Client: This site mixes a strand's exposed backbone with greasy side chains and scattered charges. How can a binder satisfy the polar groups while covering the hydrophobic ones? The target is a Corynebacterium biotin/lipoate A/B protein ligase family protein, possibly just one domain of it, and the binder is an 86-residue minibinder.

Target sequence: MFTTTLWRLTSHDPLRNLAFERYLFDSLGHKEAAVLMWRNNPAVMVGRAQNPWYEANTEFLHSHNIPLFRRISGGGTVYHDLGNLNFTFMA

Starting binder: MEQVFPLSELRPLSISFRLPEEDKRRVYEAFEEIFRTMDVEAIVVRISYDPERGVYRLVIDFIDADGNVMRLEAEGPEAEMDVERR

A model of the two together, with the target as the first chain:
């Protein structure tokens, strides 16, 4: 049986939210799980193993003040804004 | 594509889905109800695309140790699912 906590974040700051996602994942113990739900202001997210200089048009992002962040999950590069509901399942 | 994730083996699984504000609220409420009423042991995630309607469909089945299932469904124009790699 798992003890699952549900986290609905109120911050839209991608840096805080990604840091919390990592902190929460690292803090889970035996038979603990979490669901993290968040939304972010406009940002580009790159996968954990990706090189952002190859994955994103950095000149375009800079000119539009869109920050770029690395996430703990794999996968490709994605754009997020408040129209995206994000949720991460962890155990 | 359908994937089964037992919580005992779950690496961080991230889903991003574009939804109208009304549907975001419904998804929040569904998560709260499911985890309030069920001791989830596994999830089954399906994301599919309907080209005629131009939408992605997300279906998540939440499964307890007894095999009871609760289901969350949503549709939207964009979807992504990623699993952490080591």
């Amino acid at each position: 049986m798992f003890t699952t906590t549900l986290w609905r974040l109120t911050s839209h700051d991608p840096l805080r939210n990604l840091a919390f996602e990592r902190y929460l994942f690292d803090s889970l113990g035996h038979k603990e799980a979490a669901v993290l739900m968040w939304r972010n202001n406009p940002a580009v997210m790159v996968g954990r193993a990706q090189n952002p200089w190859y994955e994103a048009n950095t000149e375009f992002l800079h000119s539009h003040n869109i920050p770029l962040f690395r996430r703990i999950s794999g996968g490709g590069t994605v754009y997020h804004d408040l129209g995206n509901l994000n949720f991460t399942f962890m155990a | 594509m359908e994937q089964v994730f037992p919580l005992s083996e779950l690496r961080p699984l991230s889903i991003s889905f574009r939804l109208p504000e009304e549907d975001k609220r419904r998804v929040y409420e569904a998560f709260e109800e499911i985890f309030r009423t069920m001791d989830v042991e596994a999830i089954v995630v399906r994301i599919s695309y309907d080209p005629e309607r131009g939408v992605y469909r997300l279906v998540i089945d939440f499964i307890d140790a007894d095999g009871n299932v609760m289901r969350l469904e949503a549709e939207g124009p964009e979807a992504e699912m990623d699993v952490e790699r080591r």

Consultant: We can compare each design with the best so far, called the reference. Every structure and binding outcome here is a computed prediction, not a measurement.

Client: Binder Phe17, in strand 2, makes a backbone hydrogen bond with target Leu85. Does Phe17Ile impair binding?

Consultant: No, predicted binding improves, and this becomes the reference. Ile17 keeps the same bond, so its contacts don't explain the gain. Perhaps a beta-branched side chain steadies the strand that pairs with the target.

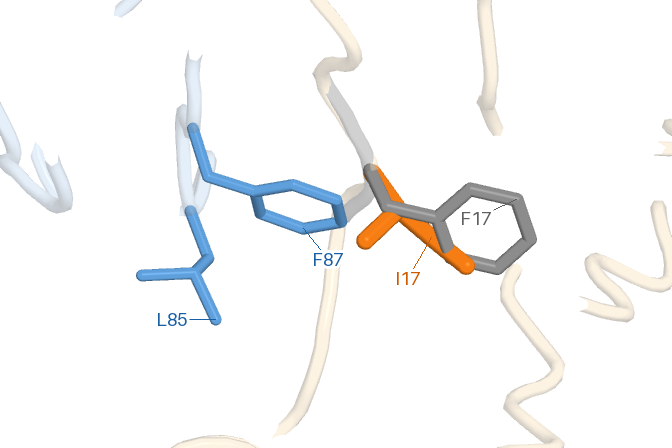
Phe17Ile beside target Leu85 and Phe87, with the old side chain gray, the new one orange and target residues blue. The close-ups each come from a single predicted structure, whose polar contacts are dashed; the discussion ignores those that don't recur across predictions.

Client: Binder loop residue Leu10 packs against target Phe89, Met90 and Ala91, and Phe62 in strand 4 also meets Phe89. Assess whether Leu10Glu with Phe62His damages binding.

Consultant: It does; predicted binding suffers, and both are dropped. Neither new residue holds a steady target contact. Polar groups probably suit this greasy patch poorly, though either mutation could be responsible.

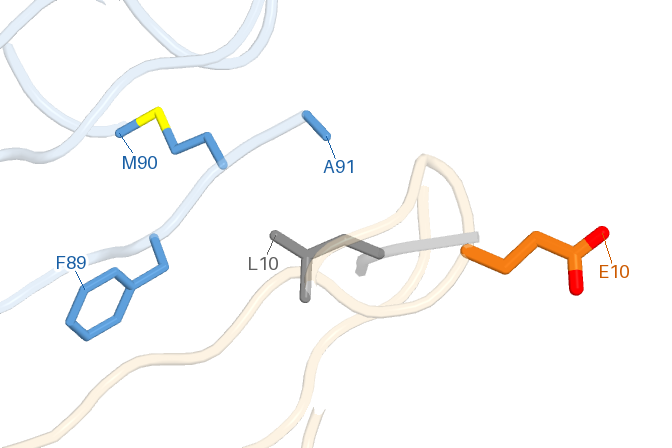
Leu10Glu with target Phe89, Met90 and Ala91.

Client: Tyr28 in the binder's helix 1 lies against target Arg8, Met37 and Leu85. Asp82 in strand 6 forms a salt bridge with target Arg71 and touches Gly74 and Gly75. True or false: Tyr28Ile with Asp82His weakens binding.

Consultant: False; predicted binding barely shifts, so the reference stays. Ile28 keeps the same partners, while His82 only grazes Arg71 and the glycine loop. The ring and the salt bridge both look dispensable, unless the effects cancel.

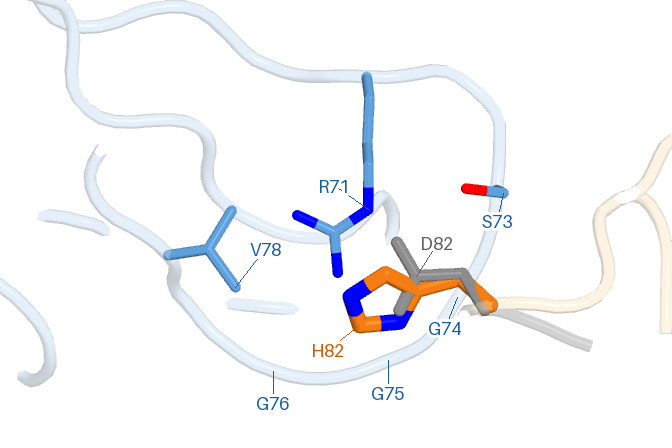
Asp82His near target Arg71, Gly74, Gly75 and Val78.

Client: Binder Glu21, in helix 1, forms a salt bridge with target Arg39. What is the expected affinity change for Glu21Lys?

Consultant: None to speak of is expected, and Glu21 stays. The lysine finds no lasting partner. Water may screen the original charge pair enough that it contributes little.

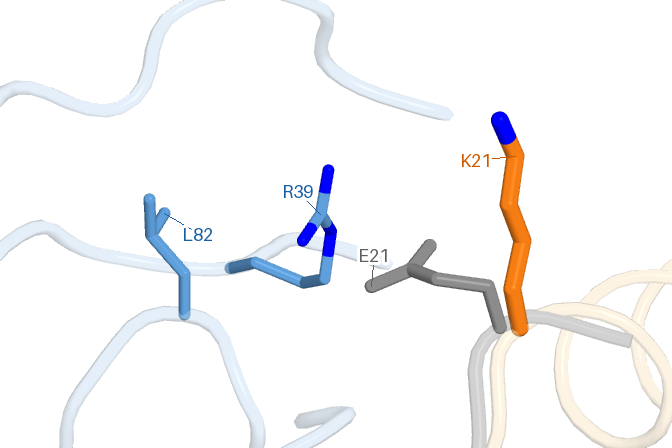
Glu21Lys with target Arg39 and Leu82.

Client: Ser14, in the binder's strand 2, hydrogen-bonds to target Ser73 and Thr88. Does Ser14Glu impair binding?

Consultant: No, the prediction improves, making this the reference. Glu14 packs against Ser73, Thr88 and the target's own Glu21, despite their like charges. Binder Leu10 also gains a backbone bond with target Ala91. The longer side chain's reach may outweigh the repulsion.

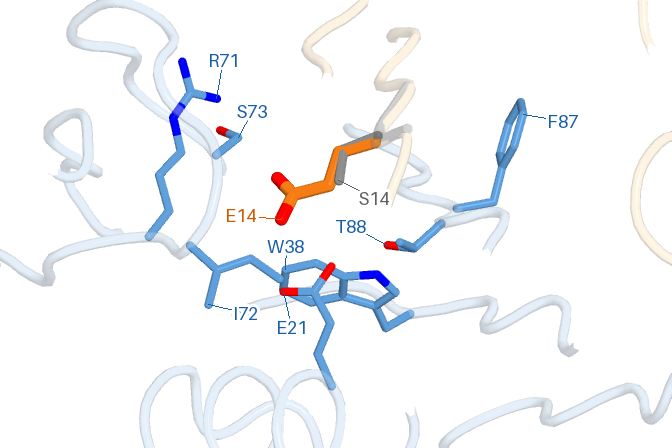
Ser14Glu among target Glu21, Arg71, Ser73 and Thr88.

Client: Binder Leu7, in a loop, rests on target Phe2. Assess whether Leu7Asn damages binding.

Consultant: It doesn't; modelled binding is stable, and we keep Leu7. Asn7 has no steady contact, and binder Leu10 loses its hold, but binder Pro6 now meets Phe2 and Phe5 meets target Phe89. The loop seems able to compensate by rearranging.

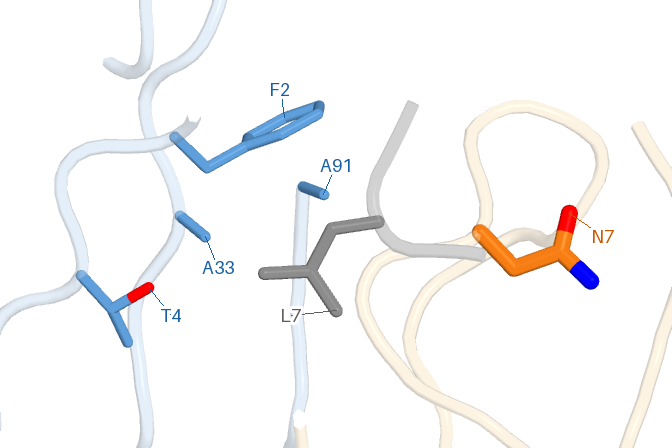
Leu7Asn near target Phe2, Thr4 and Ala91.

Client: Binder Pro12, in strand 2, touches target Phe25 and Ile72. Phe35, in helix 1, packs against target Thr4, Leu6 and Val35. True or false: Pro12Leu with Phe35Gln weakens binding.

Consultant: False, it is predicted to bind more strongly, and both enter the reference. Leu12 keeps proline's partners and adds Ser73. Gln35 still touches Leu6 and hydrogen-bonds to its backbone. Binder Arg11 takes over the bond to target Ala91 as Leu10 lets go. Removing proline may regularize the strand, and glutamine may satisfy exposed backbone, but neither can be credited alone.

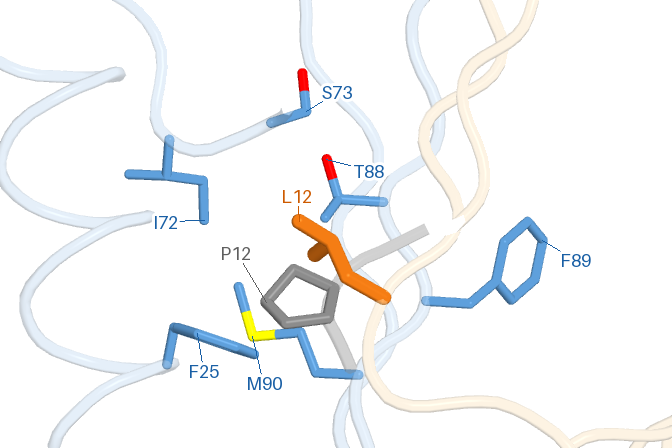
Pro12Leu with target Phe25, Ile72 and Ser73.

Client: In this reference, binder Phe62 sits against target Leu6. What affinity change is expected for Phe62Tyr?

Consultant: Essentially none is predicted, so Phe62 remains. Tyrosine packs against Leu6 too, and its hydroxyl apparently adds nothing useful.

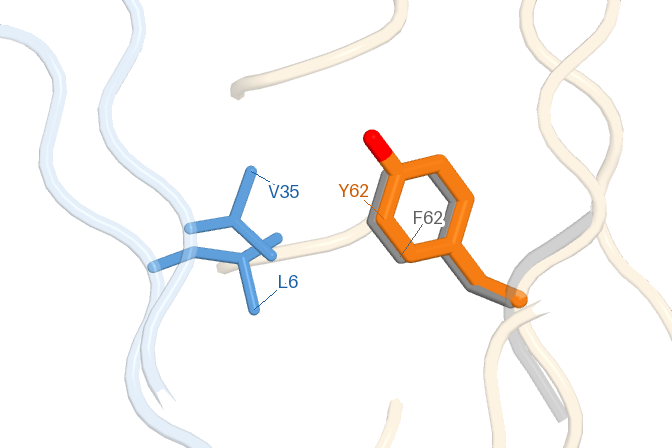
Phe62Tyr beside target Leu6 and Val35.

Client: Binder Leu19, in the loop after strand 2, makes a backbone bond with target Gly83 and touches Leu85, while Phe62 meets Leu6. Does Leu19Ile with Phe62Trp impair binding?

Consultant: Yes, predicted binding is impaired, and neither is kept. Ile19 still touches Leu85 but loses the backbone bond, and Trp62 has no steady target contact. Binder Glu21 and Lys24 also lose their bridge and packing with target Arg39. Branching might distort the loop, or tryptophan might be too bulky; the pair can't separate these possibilities.

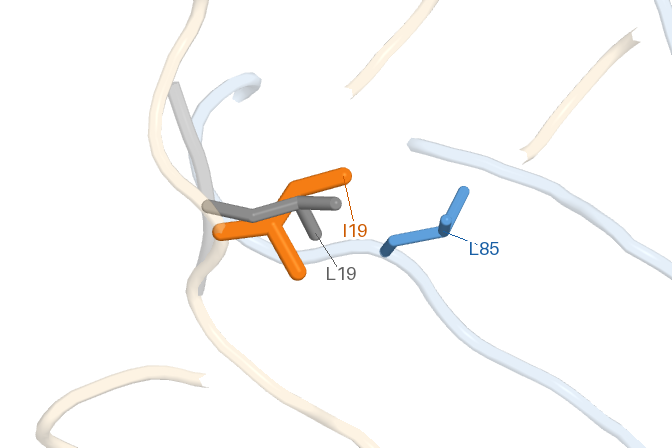
Leu19Ile next to target Leu85.

Client: Binder Glu14 now bridges to target Arg71, hydrogen-bonds to Ser73, touches Thr88 and lies near target Glu21. Assess whether Glu14Arg damages binding.

Consultant: It doesn't; computed binding holds steady, and Glu14 stays. Arg14 packs against Arg71 despite the shared charge, while binder Asp82 gains a salt bridge to Arg71. With either charge tolerated, glutamate's earlier advantage may owe more to length than to sign.

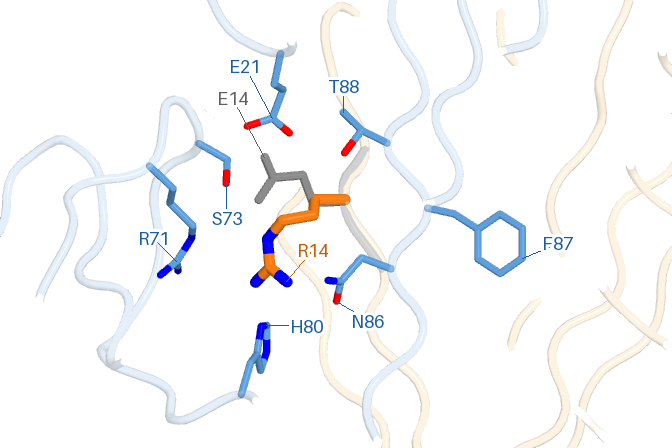
Glu14Arg among target Glu21, Arg71, Ser73 and Thr88.

Client: Binder Ile17 bonds to the backbone of target Leu85. Lys24, in helix 1, touches target Arg39 and Gly83, hydrogen-bonding to the latter's backbone. True or false: Ile17Val with Lys24Arg weakens binding.

Consultant: False; the prediction hardly moves, and the reference stands. Val17 keeps the strand bond, consistent with beta-branching suiting that position. Arg24 remains near Arg39 but loses the packing and hydrogen bond, which suggests they matter little.

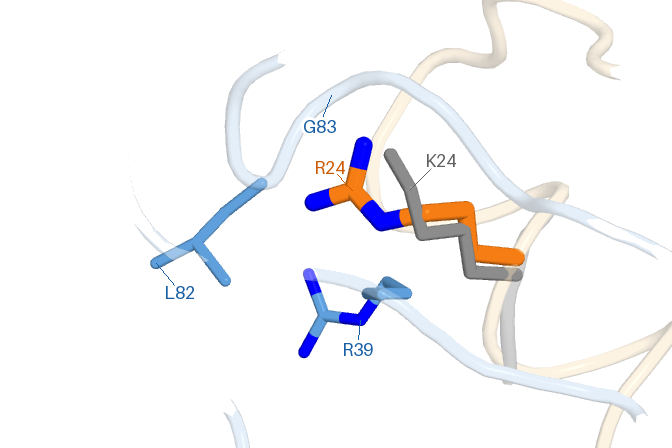
Lys24Arg with target Arg39, Leu82 and Gly83.

Client: Back at binder Phe62, which packs against target Leu6, what is the expected affinity change for Phe62Leu?

Consultant: The models show no real change, so phenylalanine stays. Leu62 only brushes Leu6, suggesting that neither a ring nor close packing is required there.

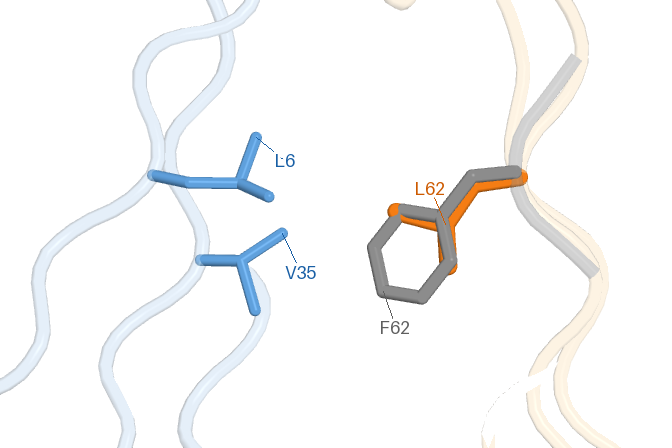
Phe62Leu near target Leu6 and Val35.

Client: In the binder's strand 2, Ile15 pairs with the backbone of target Phe87, and Ser16 hydrogen-bonds to target His80, Asn84 and Asn86. Does Ile15Ser with Ser16Arg impair binding?

Consultant: No; predicted binding is left intact, though neither is adopted. Ser15 keeps the pairing and adds a hydrogen bond to Phe87's backbone. Arg16 trades serine's bonds for packing against target Val78 and Asn84. Gains may offset losses, or the preserved backbone pairing may matter most.

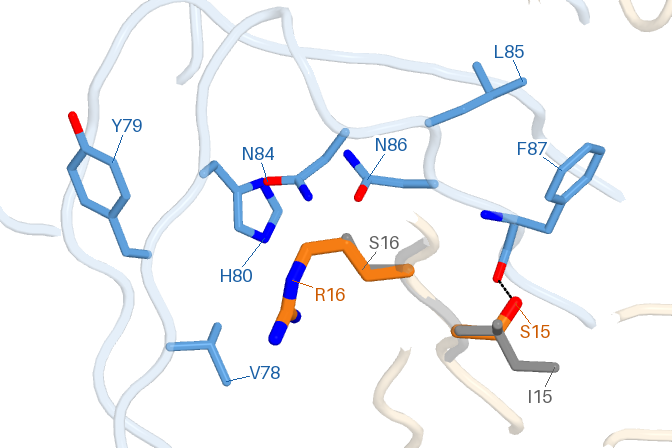
Ile15Ser and Ser16Arg with target Val78, His80, Asn84, Asn86 and Phe87.

Client: Binder Arg18, further along that strand, bridges to target Asp81, touches Gly83 and hydrogen-bonds to Asn84. Assess whether Arg18Lys damages binding.

Consultant: It doesn't; binding is predicted to be stable, and Arg18 remains. Lysine retains the salt bridge and the hydrogen bond, so either long, positive side chain seems to serve.

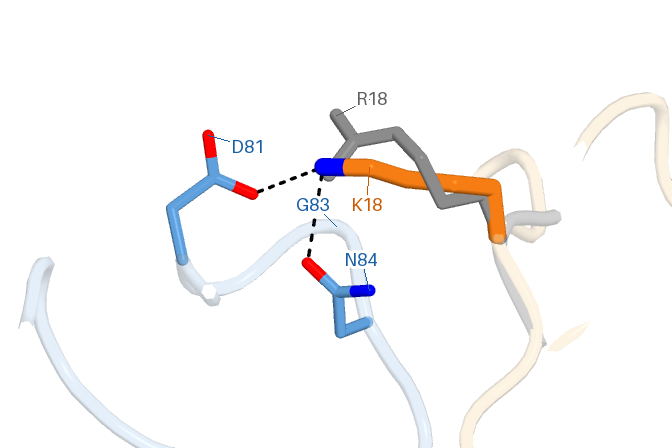
Arg18Lys with target Asp81, Gly83 and Asn84.

Client: Binder Leu7 now contacts target Phe2, Phe89 and Ala91. True or false: Leu7Ile weakens binding.

Consultant: False; modelled binding is much the same, so Leu7 stays. Ile7 touches only Ala91, while binder Ser8 picks up Phe2. As with asparagine, neighbors appear to make up the difference.

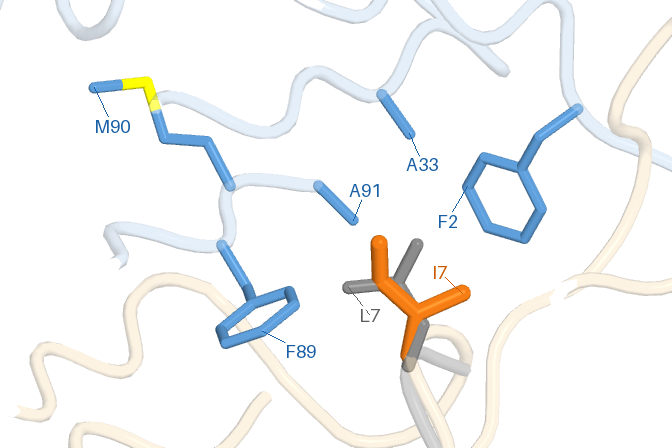
Leu7Ile near target Phe2, Phe89 and Ala91.

Client: Binder Gln35 packs against target Leu6 and hydrogen-bonds to its backbone. What affinity change is expected for Gln35His?

Consultant: Next to none is predicted, and Gln35 is retained. Histidine keeps the packing without the hydrogen bond, so that bond is unlikely to explain the earlier paired gain by itself.

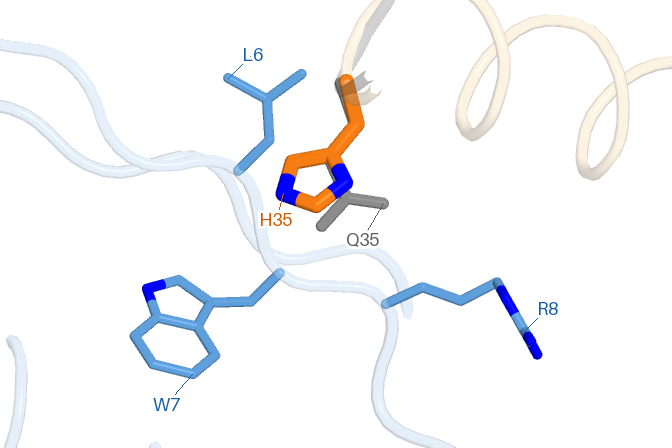
Gln35His beside target Leu6, Trp7 and Arg8.

Client: Which design comes out best overall?

Consultant: The one carrying Phe17Ile, Ser14Glu, Pro12Leu and Phe35Gln. Its predicted binding is far better than the starting binder's, and its interface is modelled with confidence.

Final binder: MEQVFPLSELRLLEISIRLPEEDKRRVYEAFEEIQRTMDVEAIVVRISYDPERGVYRLVIDFIDADGNVMRLEAEGPEAEMDVERR

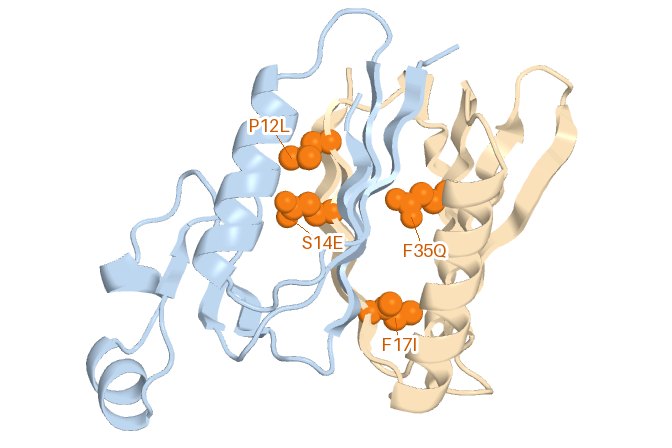
The final complex, with the target pale blue, the binder pale orange and side chains that differ from the start as orange spheres.

Client: So what does this target want from a binder?

Consultant: The predictions favor a binder that extends its sheet. Binder residues 11, 13, 15, 17 and 19 pair with the backbones of target Ala91, Phe89, Phe87, Leu85 and Gly83. Along that stretch, they favor a beta-branched residue at 17, a long side chain of either charge at 14, and arginine or lysine at 18, facing target Asp81. Leucine at 12, against target Phe25 and Ile72, is favored together with glutamine at 35, where histidine also serves.

Hydrophobic packing surrounds the strand. Binder Val27, Tyr28 and Phe31 together cover target Leu85, Met37 and Leu6, while Ile43, Val45, Leu58, Ile60 and Leu72 cover target Phe87 and Phe89. Position 62 accepts phenylalanine, tyrosine or leucine. Binder position 7 and the salt bridge from 21 look forgiving.

The combinations to avoid are Leu10Glu with Phe62His and Leu19Ile with Phe62Trp. The blame within each pair is unresolved, but the predictions favor keeping hydrophobic cover on target Phe89, moderate bulk at binder position 62, and the backbone bond to target Gly83.